The target is a LysR family transcriptional regulator.

Target sequence: MDLVYLHTFREVARRRSITRAADALGYAQSSVTTQIQKLEKEYGVPLLERYGRHMRLTPPGEALLKLASQMLELYDQSREIVAGYAGGTLVIGAIDSLAAYFLPPYLQRLRGLFPELNIQLHPESESVLLSKVKDGEYDIGLLLDVKLADSSLRCELVREEPLVLVAPPSHPLAGLPEVGLEELNGAELIISEESCIYRGMFDKVLQQGEVAYTGLFELGNPEAIKQCVINGLGIALLPQMVVAGELNDGKLTELPFSHPDIRFHLQYAVHPKKWMSQPLQAFIDMLNE

Starting minibinder: SNAFAAISDEEIQEVMNELKEMIDEIIEEVEEAEEDDDDDDDDDDDDDEELREEFFDQLEELFDEAFEMFAEMIRERRRQ

Predicted starting complex, target first:
Amino acid sequence: MDLVYLHTFREVARRRSITRAADALGYAQSSVTTQIQKLEKEYGVPLLERYGRHMRLTPPGEALLKLASQMLELYDQSREIVAGYAGGTLVIGAIDSLAAYFLPPYLQRLRGLFPELNIQLHPESESVLLSKVKDGEYDIGLLLDVKLADSSLRCELVREEPLVLVAPPSHPLAGLPEVGLEELNGAELIISEESCIYRGMFDKVLQQGEVAYTGLFELGNPEAIKQCVINGLGIALLPQMVVAGELNDGKLTELPFSHPDIRFHLQYAVHPKKWMSQPLQAFIDMLNE
Amino acid sequence: SNAFAAISDEEIQEVMNELKEMIDEIIEEVEEAEEDDDDDDDDDDDDDEELREEFFDQLEELFDEAFEMFAEMIRERRRQ
Repeated sequence: MDLVYLHTFREVARRRSITRAADALGYAQSSVTTQIQKLEKEYGVPLLERYGRHMRLTPPGEALLKLASQMLELYDQSREIVAGYAGGTLVIGAIDSLAAYFLPPYLQRLRGLFPELNIQLHPESESVLLSKVKDGEYDIGLLLDVKLADSSLRCELVREEPLVLVAPPSHPLAGLPEVGLEELNGAELIISEESCIYRGMFDKVLQQGEVAYTGLFELGNPEAIKQCVINGLGIALLPQMVVAGELNDGKLTELPFSHPDIRFHLQYAVHPKKWMSQPLQAFIDMLNE
Repeated sequence: SNAFAAISDEEIQEVMNELKEMIDEIIEEVEEAEEDDDDDDDDDDDDDEELREEFFDQLEELFDEAFEMFAEMIRERRRQ
């Protein structure tokens, strides 16, 4: 009740400005004001006072600043000791497509920054990975969903991931200037079982459009789906990252299909009370570049 | 004079020294727990994660207690 408010107070005190402190911390001005008011209530004294157009510290505020600065410095030092001591394990859950096609460059960078870090990557279904993030078994989960995946977790958008309907270049639909729901009628689809959201989203769009299709194969592995499409066993809706190479090489072509409800958010999920180790924070910072 | 303004550098340093001692004790306990597990090969990574999380929980609790101790010192001096 507690270190966050002390940190905010120190910023306001150092800058002698609620506005500049809010900008530096990434908070709204009202949030900074509320946190200062909570501190003033806790101590039973004003910590700041207006002096003309300016803010300045009261005598109790000056005393608190001195103490808060020393406490925060010691806290930061002790966290650094534990972070260096627990050269530890970062446990990442991810859906198969992100584990295979998104994460590896980030993990290589992490290993460069933290050579002693043990990184575990667990491909999982969305429901299992969210459960294991909630239970503390996974430090962070990465997934695709049409919305932020869970209100009880800290879920943050990394980016929107385009979904593309892919086919071999020889497919009849590849010759069309546009492919709408009507043109998918009678199509042979390879259905992704990577997550219920994939299937549920696409099925919902197809049902709303009254599309009759044949689901010849239901596969959970994005690479297996991609190879089946390459070999002419059907068409599939996949994240663009999964097929980027084959689109460039001409082994696959993107059908000119889009729908406003076919949108995925690449996101990460962490427990809202998760302590942020240096490797975990560095990983999240890389995701937000 | 104001009781808040009368808190001395020496009193602040006493609180900080107590915090350092308690932190050192926790670190020693963590180091001793890790050394005891050298002979077991199974699933030690999960134990290290839980030990680290316990340390951070204890650290947060120590600082919350120190903050409350400081607030109580101020309340007592205001009454005097």

All structures and effects here are computed predictions rather than measurements, and real binding may differ.

## Round 1: Phe63 to Thr

Mutating the binder's Phe63 to Thr is expected to reduce affinity. Phe63 sits in the binder's second helix, with its ring against the target's Leu3, Met71, Leu74 and Tyr75. With Thr there, the complex has no reliable predicted arrangement, so new contacts can't be read. A small, partly polar side chain probably leaves this hydrophobic patch unfilled. The starting design remains the template for further mutations.

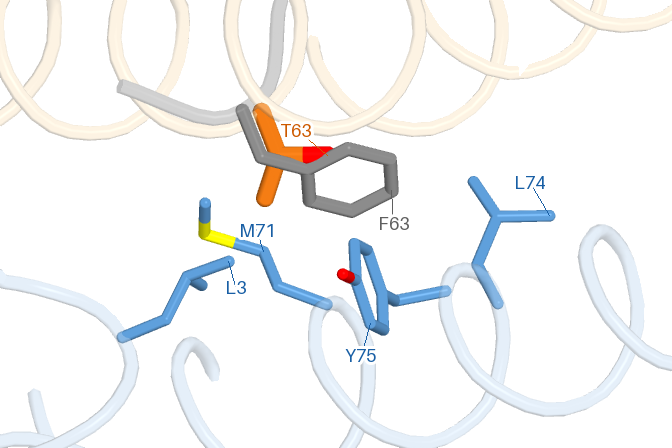
Binder Phe63 to Thr beside target Leu3, Met71, Leu74 and Tyr75, with the old side chain gray, the new one orange and target residues blue. Dashes in these pictures mark polar contacts in a single prediction; the text follows the consensus of the predictions, so the two can differ.

## Round 2: Glu34 to Ile

Predicted affinity is about the same when Glu34, in the binder's first helix, becomes Ile. Neither side chain keeps a lasting contact with the target, so the new hydrophobic group has nothing to bury itself against. Elsewhere, binder Phe55 picks up target Ser78 and binder Ala71 picks up target Glu42, with no evident benefit. The mutation is not kept.

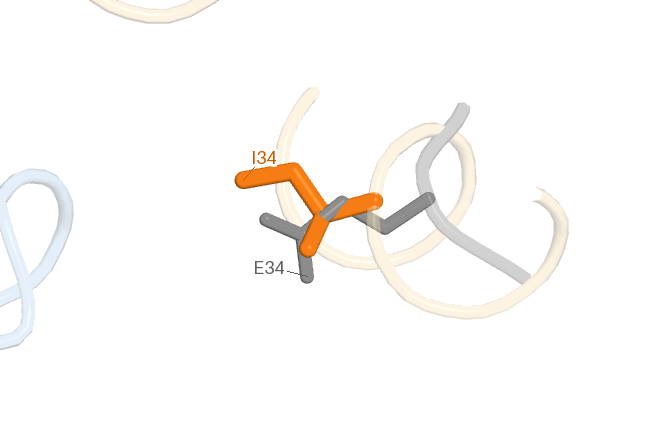
Binder Glu34 to Ile, with no target residue near enough to draw.

## Round 3: Glu34 to Ile and Phe55 to Tyr

Pairing Glu34 to Ile with Phe55 to Tyr is expected to leave affinity essentially unchanged. Position 34 again stays clear of the target. Binder residue 55, in the second helix, only grazes target Val82 as either Phe or Tyr. So marginal a contact likely gives the added hydroxyl little to help or disturb. The template stays as it is.

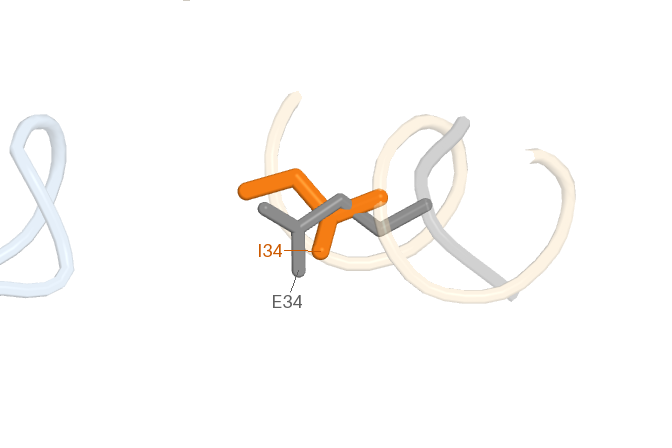
Binder Glu34 to Ile, shown without target residues because none lies close by.

## Round 4: Phe56 to Tyr and Glu72 to Gln

Two mutations in the binder's second helix, Phe56 to Tyr and Glu72 to Gln, make little difference to predicted binding. Phe56 rests against target Arg79 and Val82, while Tyr keeps only Arg79. Residue 72 has no stable partner with or without its charge.

Binder Phe55 gains target Ser78, and binder Phe67 trades target Met1 for Glu42. These small rearrangements may simply offset each other. Neither mutation carries forward.

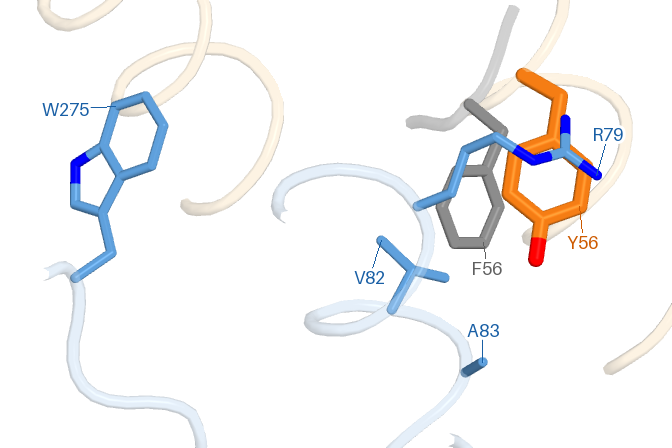
Binder Phe56 to Tyr near target Arg79, Val82, Ala83 and Trp275.

## Round 5: Phe55 to Met and Phe63 to Val

Changing binder Phe55 to Met and Phe63 to Val is predicted to diminish binding sharply. The template's Phe55 only brushes target Val82, whereas Phe63 covers the Leu3, Met71, Leu74 and Tyr75 patch. The double mutant cannot be placed on the target with confidence.

Position 63 is the likelier culprit, since shrinking it alone lowers predicted affinity in round 1. Val is nonpolar but about the size of Thr, which suggests that hydrophobicity without bulk is not enough. Met55 may also contribute, and both mutations are dropped.

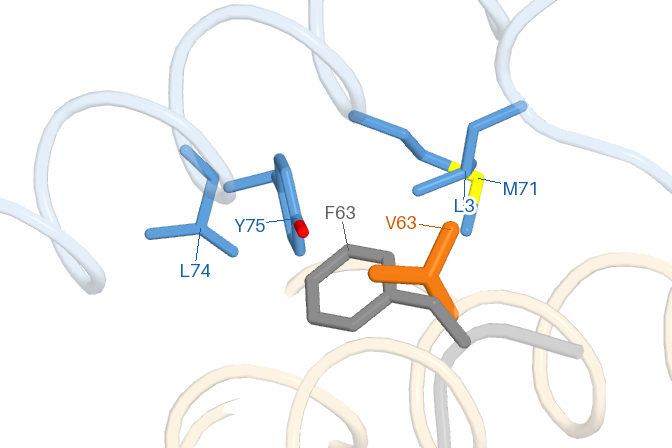
Binder Phe63 to Val with target Leu3, Met71, Leu74 and Tyr75.

## Round 6: Leu59 to Ile

With Ile replacing the binder's Leu59, predicted affinity holds steady. Leu59, a turn before Phe63, lies against target Ser78, and Ile reaches Tyr75 and Val82 as well. The two side chains are alike in size and hydrophobicity, so the swap probably spreads similar packing over more neighbors. The template keeps Leu.

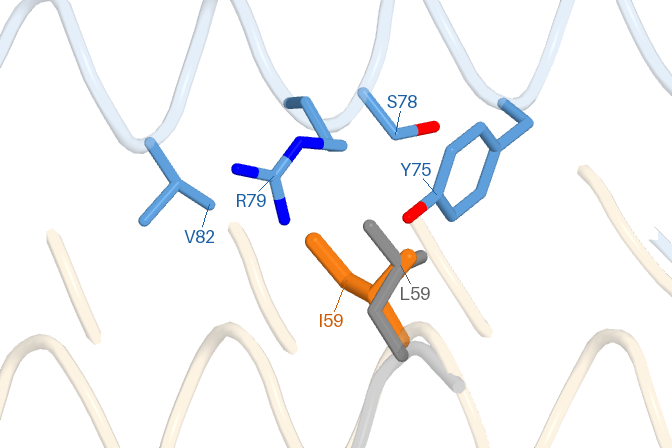
Binder Leu59 to Ile among target Tyr75, Ser78, Arg79 and Val82.

## Round 7: Asp45 to Asn and Ala66 to Leu

Predicted affinity is much lower with binder Asp45 mutated to Asn and Ala66 to Leu. In the template, Asp45 belongs to an acidic stretch and has no consistent target contact, while Ala66, further along the second helix, just skims target Met71. The mutant yields no dependable binding geometry.

Leu may be too large for the space between the binder's helices and the target, crowding the nearby Phe63 and Phe67. That is only an inference, as neither mutation is tested alone. Both are discarded.

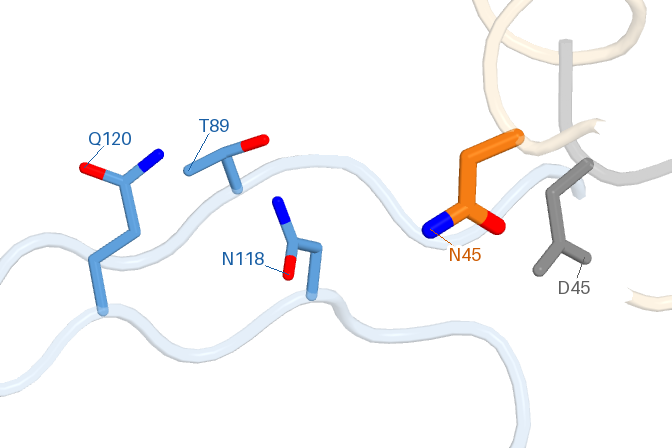
Binder Asp45 to Asn, drawn with target Thr89, Asn118 and Gln120.

## Round 8: Phe56 to Tyr

On its own, Phe56 to Tyr is expected to have no appreciable effect on affinity. This time the binder's Tyr retains both of Phe's target partners, Arg79 and Val82. The binder shifts on the target, and its Glu31 forms a hydrogen bond to target Tyr85. Taken with round 4, this suggests that either aromatic ring serves here. Phe56 stays.

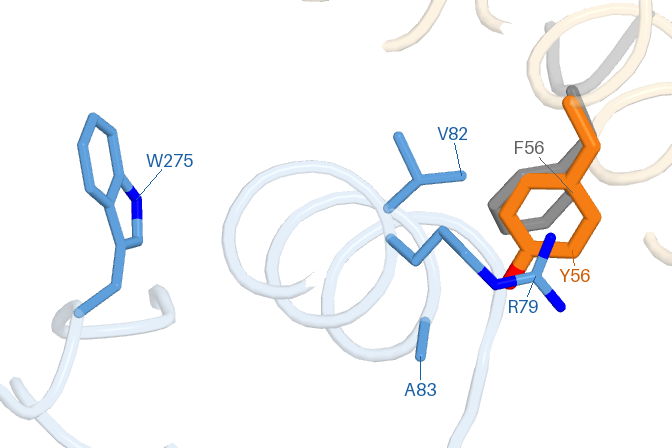
Binder Phe56 to Tyr alongside target Arg79, Val82, Ala83 and Trp275.

## Round 9: Ile27 to Leu

Swapping Ile27 for Leu in the binder's first helix is predicted to leave binding about where it is. Both residues lean on target Ile81, and this hydrophobic contact seems indifferent to where the side chain branches. Binder Ile7 also gains a contact with target Ala63, without apparent payoff. The starting design is still the template.

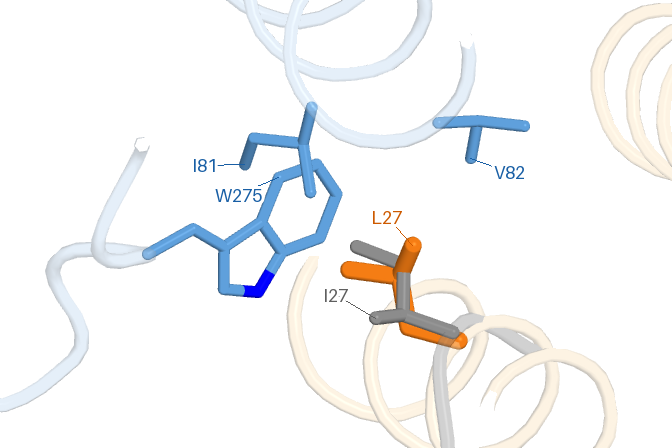
Binder Ile27 to Leu next to target Ile81, Val82 and Trp275.

## Round 10: Ala6 to Val and Ala71 to Leu

Together, Ala6 to Val and Ala71 to Leu are expected to enhance affinity. Ala6, in the binder's N-terminal loop, has no persistent contact, but Val settles against target Pro59 and Pro60. In the second helix, Ala71 touches only target Tyr43, while Leu extends to Met1 and Glu42 too.

The loop also engages more closely. Binder Asn2 and Ala5 contact target Val45, and the Ala5 backbone hydrogen bonds to target Tyr43. Both larger side chains plausibly cover nonpolar surface that Ala cannot reach, though the credit can't be divided between them. The double mutant becomes the template.

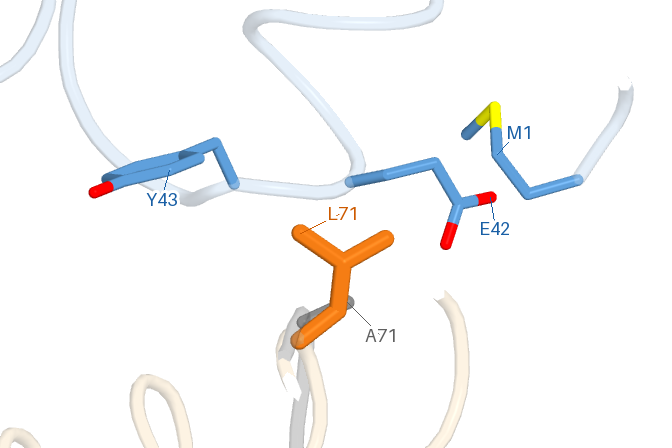
Binder Ala71 to Leu with target Met1, Glu42 and Tyr43.

## Round 11: Ile23 to Val

Mutating binder Ile23 to Val is predicted to boost binding greatly. In the current template, this first-helix residue touches target Leu74 and Trp275. Val, one carbon smaller, keeps only Leu74.

That loss doesn't explain the gain, but changes elsewhere offer a clue. Binder Asp64 and target Asp2 are still in contact, yet their negative charges no longer sit close together. Binder Phe4 gains target Val45, binder Leu59 moves from target Tyr75 to Val82, and binder Phe67 gives up target Leu64. The smaller side chain may let the helices seat more comfortably and ease the repulsion. Val23 joins Val6 and Leu71 in the template.

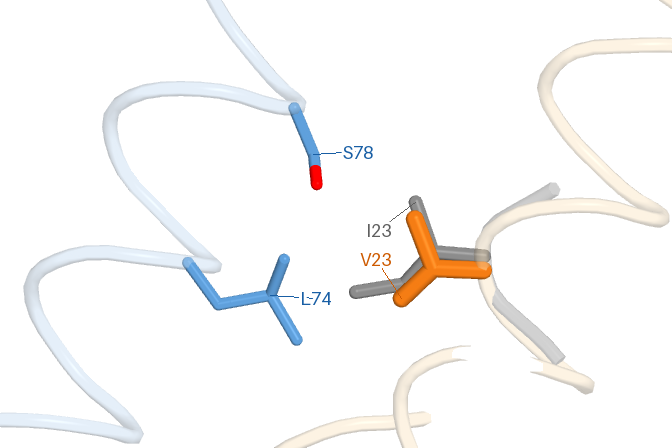
Binder Ile23 to Val near target Leu74 and Ser78.

## Round 12: Glu34 to Ile

On this template, Glu34 to Ile again leaves predicted affinity roughly level. Binder residue 34 now reaches target Tyr85, and does so as either Glu or Ile. The carbons of Glu can also lie against an aromatic ring, which may be why Ile offers no advantage at this edge of the interface. Glu34 is retained.

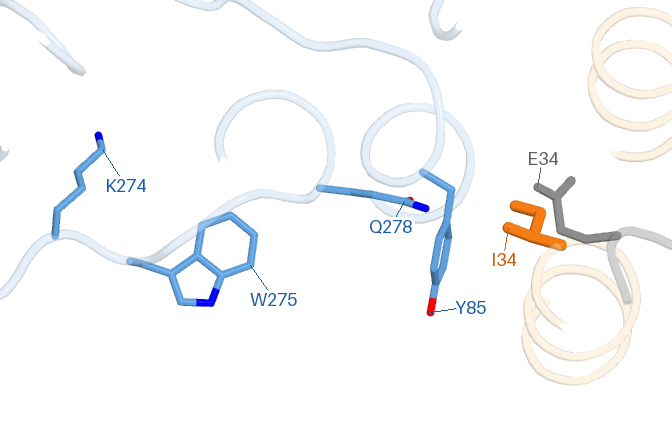
Binder Glu34 to Ile with target Tyr85, Lys274, Trp275 and Gln278.

## Round 13: Arg52 to Gln and Phe63 to Tyr

Combining the binder mutations Arg52 to Gln and Phe63 to Tyr is expected to reduce affinity. Arg52, in the second helix, only skirts target Val82 and Ala83, while Gln hydrogen bonds to their backbone and touches Tyr85. Tyr63 keeps target Leu3, Leu74 and Tyr75 but loses Met71. It adds hydrogen bonds to Ser78 and to the backbone of Leu74 and Tyr75.

Binder Ile27 gains target Ser78, and binder Ala33 and Leu51 gain target Tyr85. At the other end, binder Phe4 loses target Val45, and binder Ala5 loses its packing against target Tyr43 and Pro60.

Burying a hydroxyl at position 63 may cost more than its hydrogen bonds repay, and the loop's looser hold could add to that. Gln52 can't be ruled out as a cause. Neither mutation is adopted.

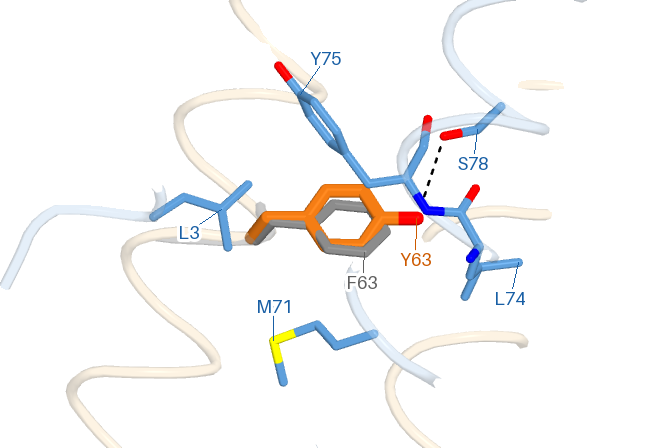
Binder Phe63 to Tyr among target Leu3, Met71, Leu74, Tyr75 and Ser78.

## Round 14: Asp46 to Glu

Predicted binding hardly moves when the binder's Asp46 becomes Glu. The mutation preserves the charge in the acidic stretch, and neither residue holds a contact with the target, so there is little reason for a change. The template is unaltered.

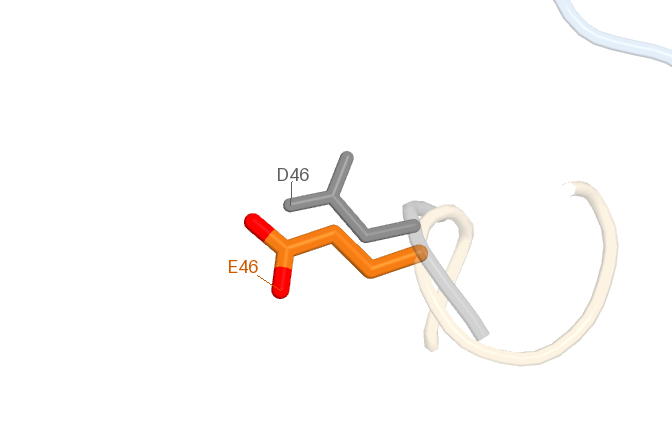
Binder Asp46 to Glu, with no target residue close enough to show.

## Round 15: Lys20 to Arg

Lys20 to Arg, in the binder's first helix, is expected to give much the same affinity. Both side chains lie against target Leu74. The contact presumably comes from their aliphatic stems, making the choice of charged tip unimportant. Lys20 stays.

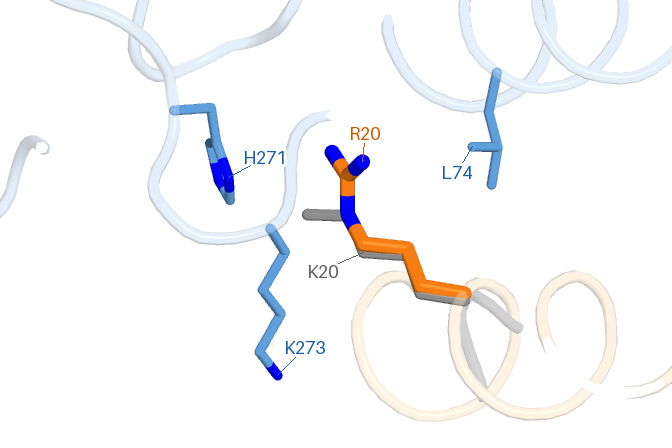
Binder Lys20 to Arg near target Leu74, His271 and Lys273.

## The final design

The best design is the template from round 11, carrying Ala6 to Val, Ile23 to Val and Ala71 to Leu. Its interface is modelled with confidence, and its predicted affinity is far higher than the starting design's.

Final sequence: SNAFAVISDEEIQEVMNELKEMVDEIIEEVEEAEEDDDDDDDDDDDDDEELREEFFDQLEELFDEAFEMFLEMIRERRRQ

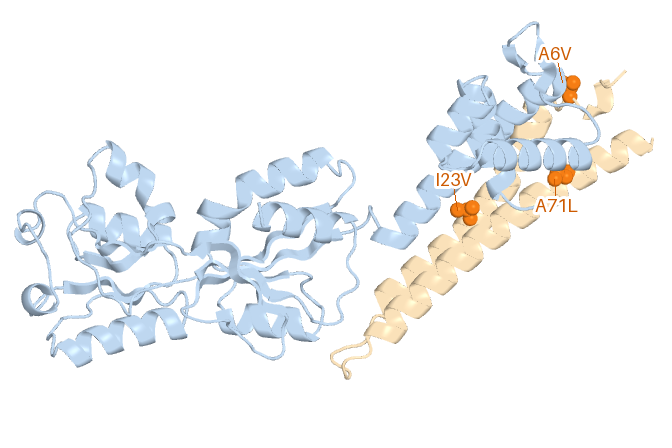
The final complex, with the target pale blue, the binder pale orange and the mutated side chains as orange spheres.

The predictions favor a mostly hydrophobic binder face along the target's helical surface. At its center, binder position 63 suits Phe, a large nonpolar ring against target Leu3, Met71, Leu74 and Tyr75. Binder Met16, Leu19 and Val23 also cover target Leu74, with Val strongly preferred to Ile at 23.

At one end, binder Phe67, Phe70 and Leu71 cover the surface around target Met1, Leu6, Leu39 and Tyr43, while the loop's Val6 meets target Pro59 and Pro60. Val6 and Leu71 are favored as a pair over Ala. At the other end, toward target Ser78 through Val82, there is more latitude: Phe or Tyr at binder position 56, and Leu or Ile at 27 and 59. Salt bridges from binder Asp9 to target Lys66 and binder Arg75 to target Glu42 flank the core, though neither is tested directly.

The predictions argue against shrinking Phe63. More tentatively, they disfavor a hydroxyl at 63, extra bulk at 66, and bringing the charge of binder Asp64 close to target Asp2. The swaps tried at peripheral binder positions 20, 34 and 46 offer no predicted gain.